The target is Protein yippee-like, from Gobiidae.

Target sequence: MDRQWMTFHCEKCNTVLGDGLSVCGEVKSINCIVLLKVTKDIVINDKKETGQKGDLAHCIYSVLSCRCCRSVVGRIIVSSSAQFSNYRSLFLLQKSKINCYLLDSTSLVKATSMSFDVKPLVESMKEMMLKFETIKSRITYVKQELANSTFSSC

Starting nanobody, numbered sequentially along the chain like the target: QVQLQESGGGLVQPGGSLRLSCAASGFTSWINVMGWFRQAPGKEREFVAASWRRIGETNYADSVKGRFTISTDNAKNTVYLQMNSLNSGDTAVYYCAAGFGPVGVRNLEEYMFYWGQGTQVTVSS

Computed backbone of the complex, before any changes:
Amino acid sequence: MDRQWMTFHCEKCNTVLGDGLSVCGEVKSINCIVLLKVTKDIVINDKKETGQKGDLAHCIYSVLSCRCCRSVVGRIIVSSSAQFSNYRSLFLLQKSKINCYLLDSTSLVKATSMSFDVKPLVESMKEMMLKFETIKSRITYVKQELANSTFSSC
Amino acid sequence: QVQLQESGGGLVQPGGSLRLSCAASGFTSWINVMGWFRQAPGKEREFVAASWRRIGETNYADSVKGRFTISTDNAKNTVYLQMNSLNSGDTAVYYCAAGFGPVGVRNLEEYMFYWGQGTQVTVSS
């Protein structure tokens, strides 16, 4: 599946939170998609939290919430063990809180049923920078298509 | 398309101070790190300081630790470099750079996709 042709939506209110162009990975142990950027409809909570259990134990992070419905949709790691050090400052969206809209098949699927390919971070960034105008145009187009369908932004 | 505009360079006496500013404009949502590099005549460009603006982490070259402080104003997409106790070894063109890279990575220059035109800092007796 070409992840460039999908958008990520809050499972509660369908607000657009990101797109497949921004995906740089997946953390299966905590069931998260890793994004380089998100839309303005993600709010970073200013309160820091400390992980209590599991693989996030002792990590310090901020909670990400949907601006429109206030649902918690993920985390941004501030401080971590070596296991998660490469994910600091990236947006980790909880797959159980996310639906994927697939433009090619015009279908909506749960992010939990998806697996995400990863290019090396530097390669992905260089590719996106070389195609900046194309990426901007595609993002604008997808937002218009979603506004004309059952999905909307806040 | 991101554009970076430096300001604040100039001539200063040894022991003096300068504050450099760099404002980013355009499509800045992809940027997680901004920083400063410098190049003296006949030398390779070298890292000075960086700030990972989403989480507030910073890193400094050993030659400037304790003398230089990097800070950010995220509302203005601006990074600052406060340079104190300047000496002749600090004379260089200072470049602002912005990009996306892992926190604390050693080869940070490879993750900088946007560069300013540079601002001259001259420390002379």
């Amino acid at each position: 599946m070409d992840r460039q042709w999908m958008t990520f939506h809050c499972e509660k209110c369908n607000t657009v939170l990101g797109d497949g162009l921004s995906v740089c990975g997946e953390v299966k142990s905590i069931n998260c998609i890793v994004l380089l950027k998100v839309t303005k409809d993600i709010v970073i909570n200013d309160k820091k939290e400390t992980g209590q259990k599991g693989d996030l134990a002792h990590c310090i992070y901020s909670v990400l919430s949907c601006r429109c419905c206030r649902s918690v949709v993920g985390r941004i790691i501030v401080s971590s063990s070596a296991q998660f050090s490469n994910y600091r400052s990236l947006f980790l969206l909880q797959k159980s809180k996310i639906n994927c809209y697939l433009l090619d098949s015009t279908s909506l699927v749960k992010a939990t049923s998806m697996s995400f390919d990863v290019k090396p971070l530097v390669e992905s960034m260089k590719e996106m920078m070389l195609k900046f105008e194309t990426i901007k145009s595609r993002i604008t187009y997808v937002k218009q298509e979603l506004a004309n369908s059952t999905f909307s932004s806040c | 398309q991101v554009q970076l505009q430096e300001s604040g360079g100039g001539l200063v006496q040894p022991g003096g101070s300068l504050r450099l500013s760099c404002a980013a404009s355009g499509f800045t949502s992809w940027i997680n790190v901004m920083g400063w590099f410098r190049q003296a005549p006949g030398k390779e460009r070298e890292f000075v300081a960086a700030s990972w603006r989403r989480i507030g982490e910073t890193n400094y070259a050993d030659s400037v630790k304790g003398r230089f402080t990097i800070s950010t104003d995220n509302a203005k997409n601006t990074v600052y470099l406060q340079m104190n106790s300047l000496n002749s070894g600090d004379t260089a063109v200072y470049y602002c750079a912005a990009g996306f890279g892992p926190v604390g990575v050693r080869n940070l220059e490879e993750y900088m996709f946007y560069w300013g035109q540079g601002t001259q800092v001259t420390v002379s007796s």

Nothing here was measured: all structures and outcomes are computed predictions.

## Candidate 1: W30Q

The first substitution replaces Trp30, in the binder's CDR1, with glutamine. The starting design has no reliable placement on the target, so the tryptophan has no known partners. Set against the start, the W30Q variant has inferior predicted binding. It too is unplaced, leaving no contacts to explain the result, and Trp30 stays.

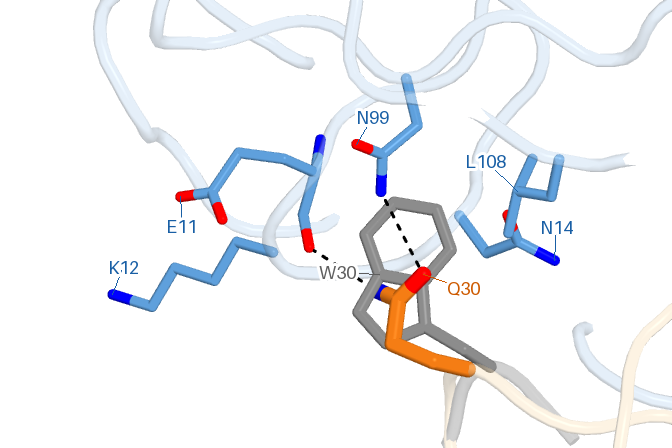
W30Q (old side chain gray, new orange, target blue), with the old binder laid onto the new pose near target Glu11, Lys12 and Asn14. Dashes in these pictures mark polar contacts in a single prediction; some don't hold up in repeat predictions, and the text doesn't count them.

## Candidate 2: I55G

I55G removes a branched hydrophobic side chain from CDR2, again with no known contacts. Placed in the starting design, it shifts predicted binding unfavorably. The pose remains uncertain, so lost nonpolar surface and added flexibility are only possible causes.

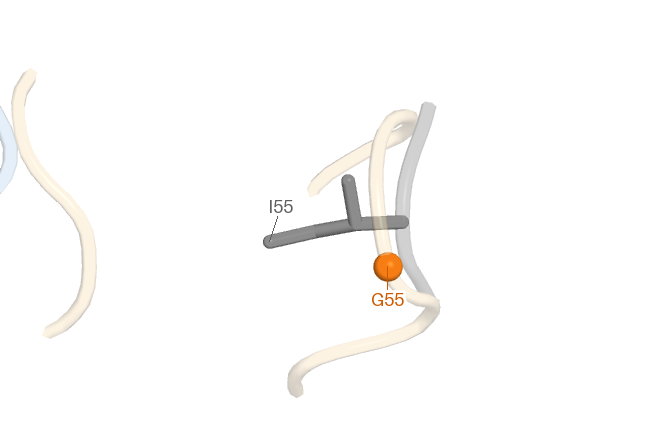
I55G, with the old binder laid onto the new pose and no target residue near enough to draw.

## Candidate 3: R54K and F100G

R54K keeps a positive charge in CDR2, while F100G removes an aromatic ring from CDR3. Neither original residue has established partners. The computed verdict on the pair is reduced binding. No dependable pose emerges, and the two effects cannot be separated.

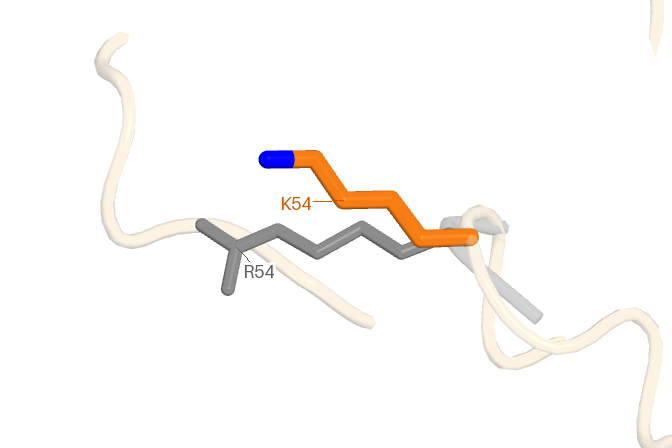
R54K, with the old binder laid onto the new pose and no target residue within drawing range.

## Candidate 4: I55L

I55L exchanges the CDR2 isoleucine, its contacts still unknown, for an isomer that branches farther from the backbone. The variant's predicted affinity sinks below that of the start. With neither molecule reliably docked, the cause is unclear.

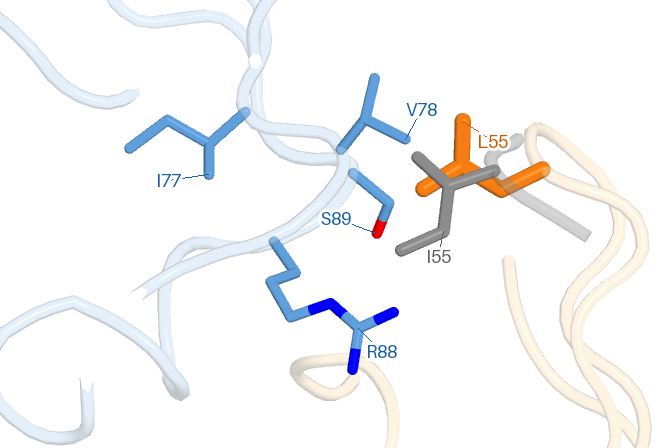
I55L beside target Ile77, Val78, Arg88 and Ser89.

## Candidate 5: F27L and F113Y

F27L trades a CDR1 ring for an aliphatic side chain, and F113Y adds a hydroxyl in CDR3. Neither phenylalanine has an assignable contact. With both introduced, predicted affinity falls. The binder is still unplaced, and neither substitution can be singled out.

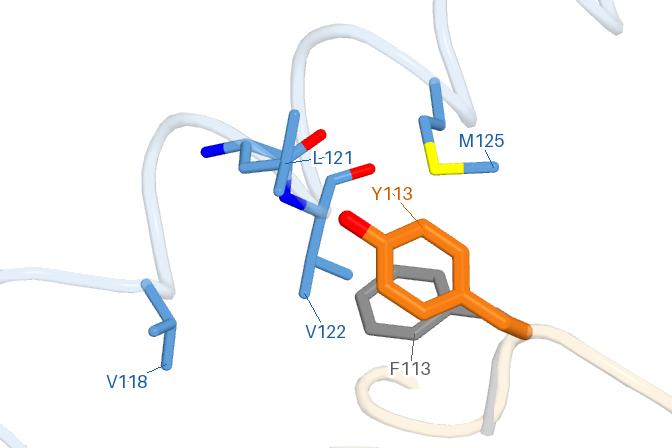
F113Y, with the old binder laid onto the new pose near target Val118, Leu121, Val122 and Met125.

## Candidate 6: F27L and Y111F

F27L is now paired with Y111F, which removes a hydroxyl from CDR3. The old residues have no known partners. Applied to the starting design, the pair yields a tighter binder in the model, and both substitutions are carried forward.

The binder now takes a defined position. Its Phe111 rests against Val122 and Lys126 on a target helix, while its Leu27 makes no consistent contact. A plain ring plausibly suits valine and the hydrocarbon stem of lysine, but neither substitution is tested alone, so the credit belongs to the pair.

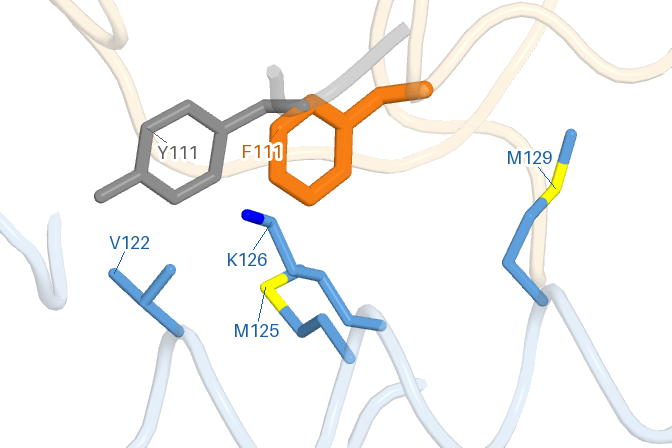
Y111F beside target Val122, Met125, Lys126 and Met129.

## Candidate 7: P102F

Pro102 in CDR3 lies against Val122 and Met125 of the same target helix. Compared with the best design so far, the P102F variant has far inferior predicted binding. The defined pose is lost. Proline probably supplies both a compact nonpolar surface and a backbone constraint that the bulkier phenylalanine cannot reproduce.

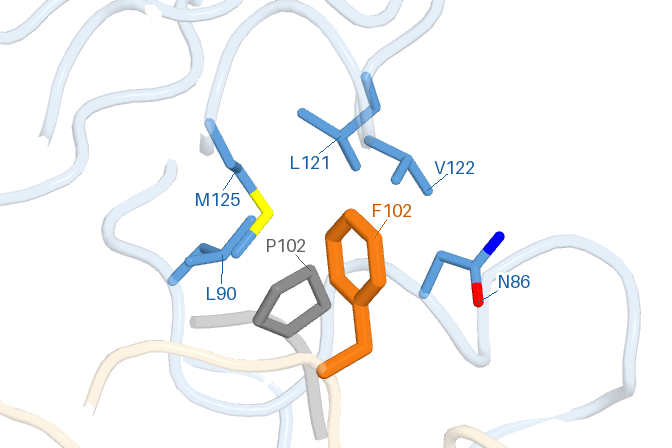
P102F among target Asn86, Leu90, Leu121, Val122 and Met125.

## Candidate 8: F111H

F111H puts a smaller, polar ring where the binder meets target Val122 and Lys126. Placed in the best design so far, it shifts predicted binding very unfavorably. The model can no longer position the binder reliably. Histidine's nitrogens need water or hydrogen-bond partners, so this patch seems to call for a nonpolar ring.

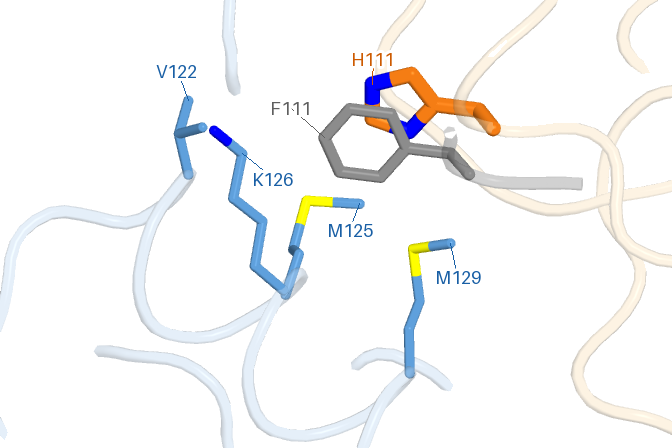
F111H next to target Val122, Met125, Lys126 and Met129.

## Candidate 9: E57Y

Glu57 in CDR2 forms a salt bridge with Arg88 in a target loop, and E57Y removes its charge. The computed verdict is reduced binding.

Tyr57 only grazes the arginine. The binder's Arg54 gains a hydrogen bond to the backbone of target Leu36, but its Phe113 loses contact with target Glu133 and Lys136. The missing charge pair is the likeliest cause, and Glu57 stays.

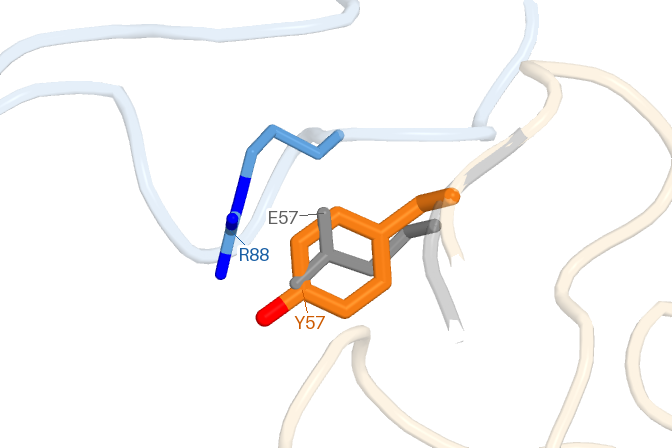
E57Y opposite target Arg88.

## Candidate 10: I55L

I55L returns in a binder whose Ile55 has identifiable partners: Val78 on a target strand, and Arg88 and Ser89 in a nearby loop. The variant's predicted affinity sinks far below that of the best design so far. Its placement becomes uncertain. Since leucine and isoleucine are similar in size and hydrophobicity, the site appears to read shape, perhaps favoring a branch close to the backbone.

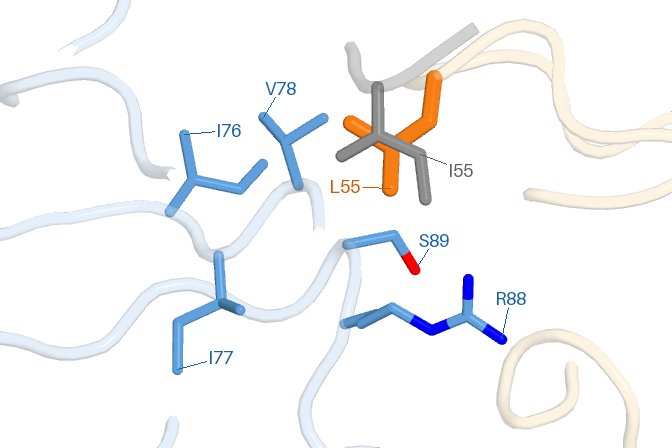
I55L beside target Ile76, Ile77, Val78, Arg88 and Ser89.

## Candidate 11: F113L

Phe113 in CDR3 covers Met129, Phe132, Glu133 and Lys136 along the target helix. With F113L introduced, predicted affinity rises, and the substitution is kept.

Leu113 retains all four partners and adds a backbone hydrogen bond with target Lys136. The smaller side chain may let the loop settle closer while still covering the nonpolar surface.

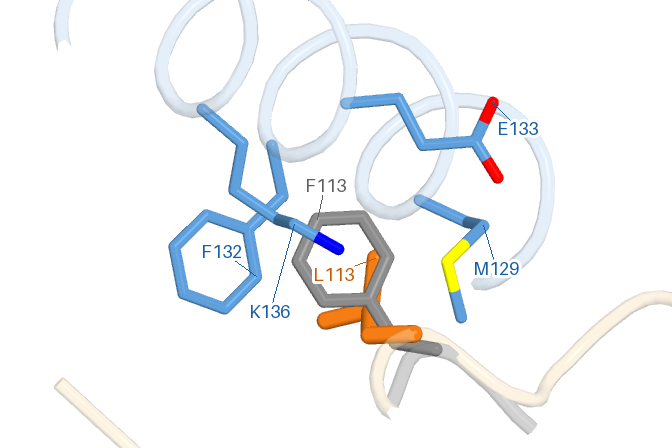
F113L against target Met129, Phe132, Glu133 and Lys136.

## Candidate 12: T28D

T28D places a negative charge in CDR1, where Thr28 has no lasting contact with the target. It yields a tighter binder in the model and joins the best design so far.

Asp28 only brushes target Phe132 and Lys136. Elsewhere, the binder's Trp30 gains target Ile135 and Ile139, and its Phe111 regains Val122, while its Leu113 gives up Glu133 and the hydrogen bond with Lys136. Attraction to the lysine may draw CDR1 toward the helix and seat the tryptophan more fully.

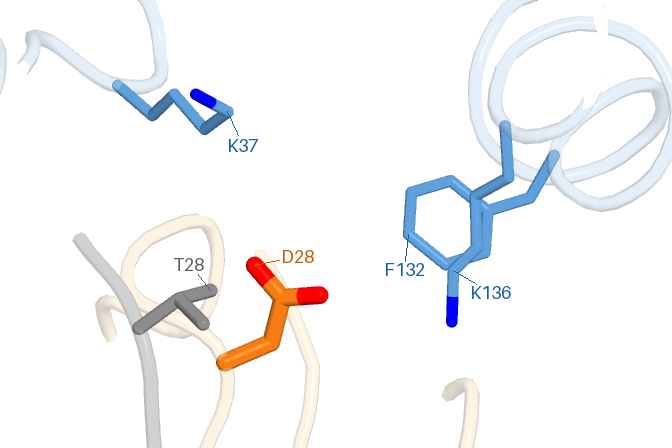
T28D near target Lys37, Phe132 and Lys136.

## Candidate 13: V103P

Val103 in CDR3 leans on target Arg88. Set against the best design so far, the V103P variant has far inferior predicted binding.

Pro103 still meets Arg88, and the binder's Arg54 gains contact with target Ile44, so the contacts do not explain the loss. A second proline directly after Pro102 may force an awkward loop shape.

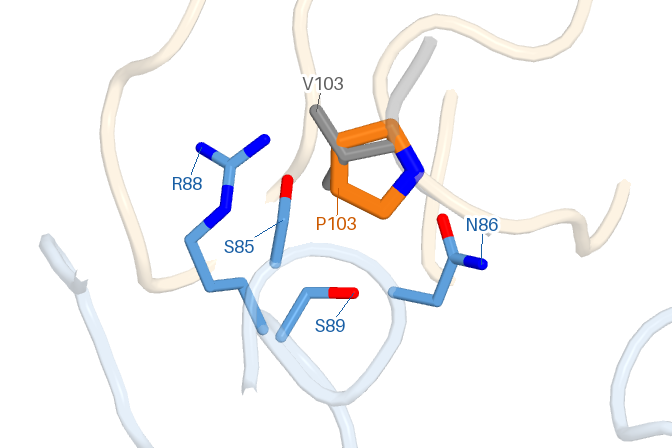
V103P beside target Ser85, Asn86, Arg88 and Ser89.

## Candidate 14: I55R and L113Q

Two nonpolar binder residues become polar: Ile55, which touches target Val78, Arg88 and Ser89, and Leu113, which touches target Met129 and Phe132. Together, I55R and L113Q shift predicted binding very unfavorably.

No reliable pose remains. Arginine would bring like charge near target Arg88, and glutamine would put an amide on a hydrophobic patch. Either or both could be responsible.

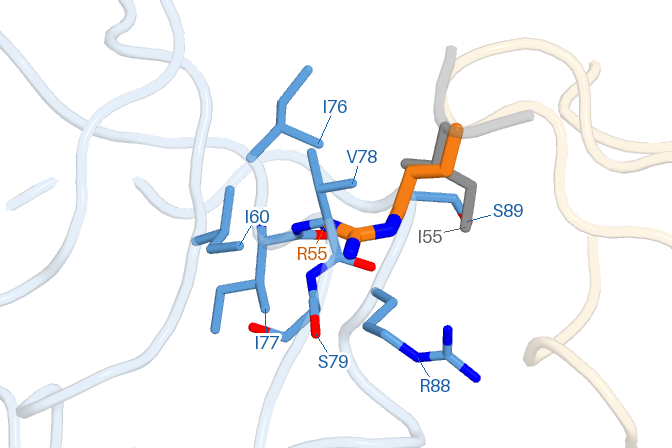
I55R, with the variant laid onto the earlier design's pose near target Ile76, Val78, Arg88 and Ser89.

## Candidate 15: R53P

Arg53 in CDR2 makes only glancing contact with target Ser89. The computed verdict on R53P is reduced binding.

Pro53 has no consistent partner. The binder's Leu113 recovers its backbone hydrogen bond with target Lys136, but its Trp30 loses target Ile135 and Ile139. The effect is probably indirect, with proline reshaping CDR2 and disturbing neighboring CDR1.

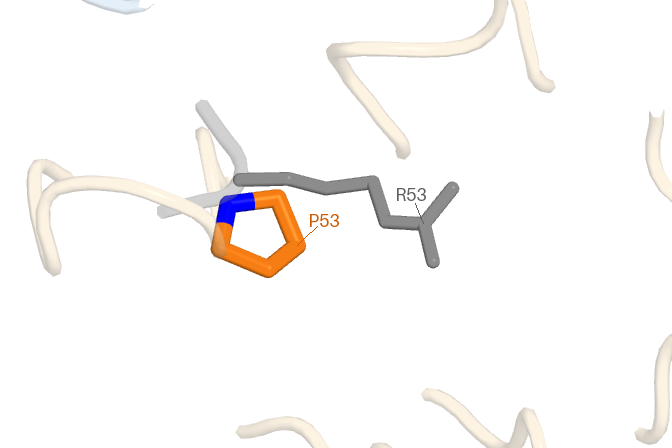
R53P, with no target residue close enough to draw.

## Candidate 16: G101M

G101M adds a long side chain in CDR3, where Gly101 just reaches target Met125. The variant's predicted affinity drops far below that of the best design so far.

Met101 finds no stable contact, and CDR1 rearranges. Its Asp28 forms a salt bridge with target Lys37 and its Ser29 a hydrogen bond to the backbone of target Val38, while Trp30 loses target Ser22, Met128 and Ile135. The loop may need glycine's small size or backbone freedom, and the new polar bonds apparently do not compensate.

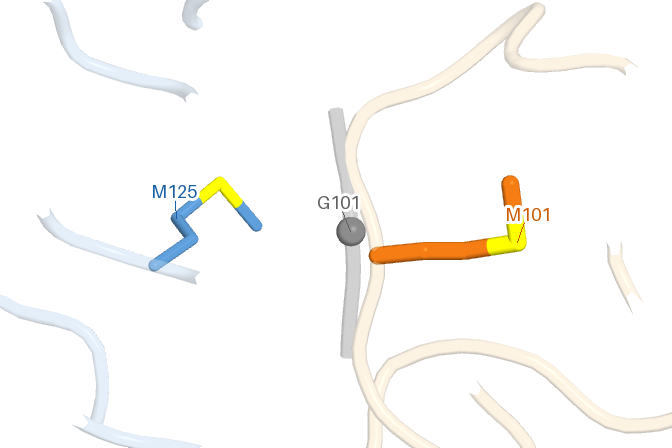
G101M near target Met125.

## Candidate 17: F100G

F100G, now on its own, removes a CDR3 ring that touches target Leu36, Met125, Met128, Met129 and Phe132. With it introduced, predicted affinity falls.

Gly100 retains only a faint contact with Met125. As with G101M, the binder's Asp28 and Ser29 bond to target Lys37 and Val38, while its Trp30 loses Ser22, Met128 and Ile135. Emptying this hydrophobic site probably costs direct contact and unsettles the tryptophan too.

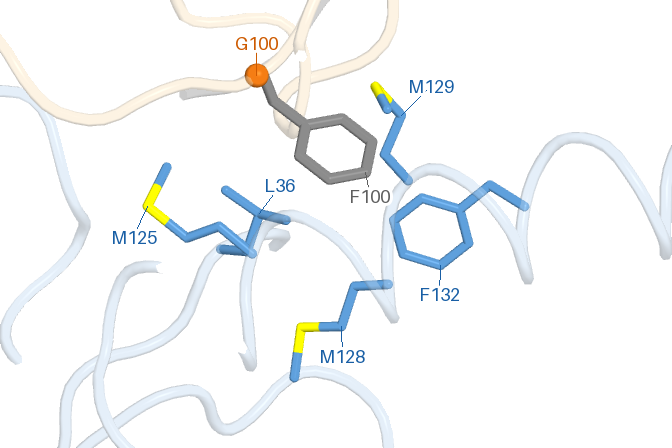
F100G amid target Leu36, Met125, Met128, Met129 and Phe132.

## Candidate 18: F100I

F100I puts a branched aliphatic side chain in place of the same ring, between target Leu36, Phe132 and the three methionines. It yields a tighter binder in the model and is retained.

Ile100 keeps Leu36 and Phe132 but no longer reaches the methionines, and the binder's Pro102 loses target Asn86. The contacts alone do not account for the gain. Taken with F100G, the result suggests that the site needs hydrophobic bulk but accommodates isoleucine more comfortably than a ring.

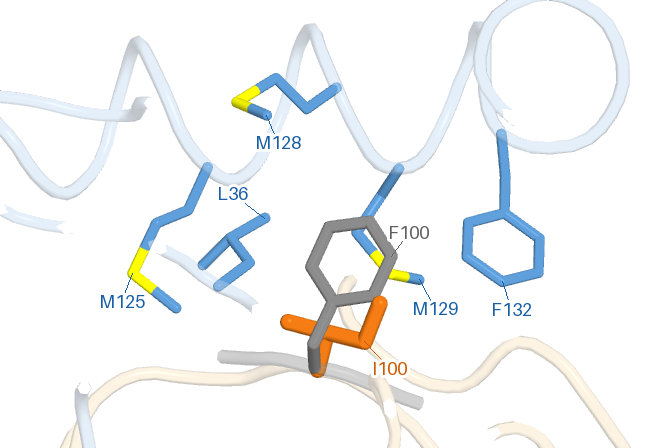
F100I among target Leu36, Met125, Met128, Met129 and Phe132.

## What the target asks of a binder

The best design overall is candidate 18, which carries F27L, T28D, F100I, Y111F and F113L. Its predicted binding is far better than that of the start, and its interface is modelled with confidence.

Final sequence: QVQLQESGGGLVQPGGSLRLSCAASGLDSWINVMGWFRQAPGKEREFVAASWRRIGETNYADSVKGRFTISTDNAKNTVYLQMNSLNSGDTAVYYCAAGIGPVGVRNLEEFMLYWGQGTQVTVSS

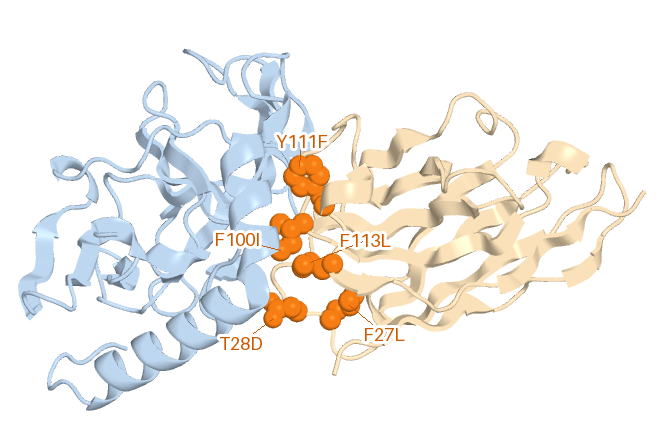
The final complex, with the target pale blue, the binder pale orange and side chains that differ from the start as orange spheres.

The predictions favor well-fitted nonpolar side chains along the target helix from Val122 to Ile139. The binder's Pro102 and Phe111 cover Val122 and Met125, its Leu113 covers Met129 and Phe132, and its Ile100 joins Phe132 to the loop residue Leu36. Its large Trp30 spans Ser22, Leu36, Lys37, Met128, Phe132, Ile135 and Ile139. Aliphatic residues do better than phenylalanine at binder positions 100 and 113, while position 111 appears to suit a nonpolar ring.

At the target's Arg88 and Ser89 loop, the predictions favor isoleucine at binder position 55, valine at 103 and a negative charge at 57. The binder's Asn32 and Arg54 add hydrogen bonds to Ser89. Two more acidic binder residues meet lysines on the helix in the final model: Asp28 pairs with Lys136, and Glu110, never varied, with Lys126.

The predictions disfavor polar groups on the hydrophobic patches, an empty position 100, added bulk at 101 or 102, proline at 53 or 103, and even leucine at 55. They also disfavor changes that pull the binder's Trp30 off the helix, even when new polar bonds form elsewhere.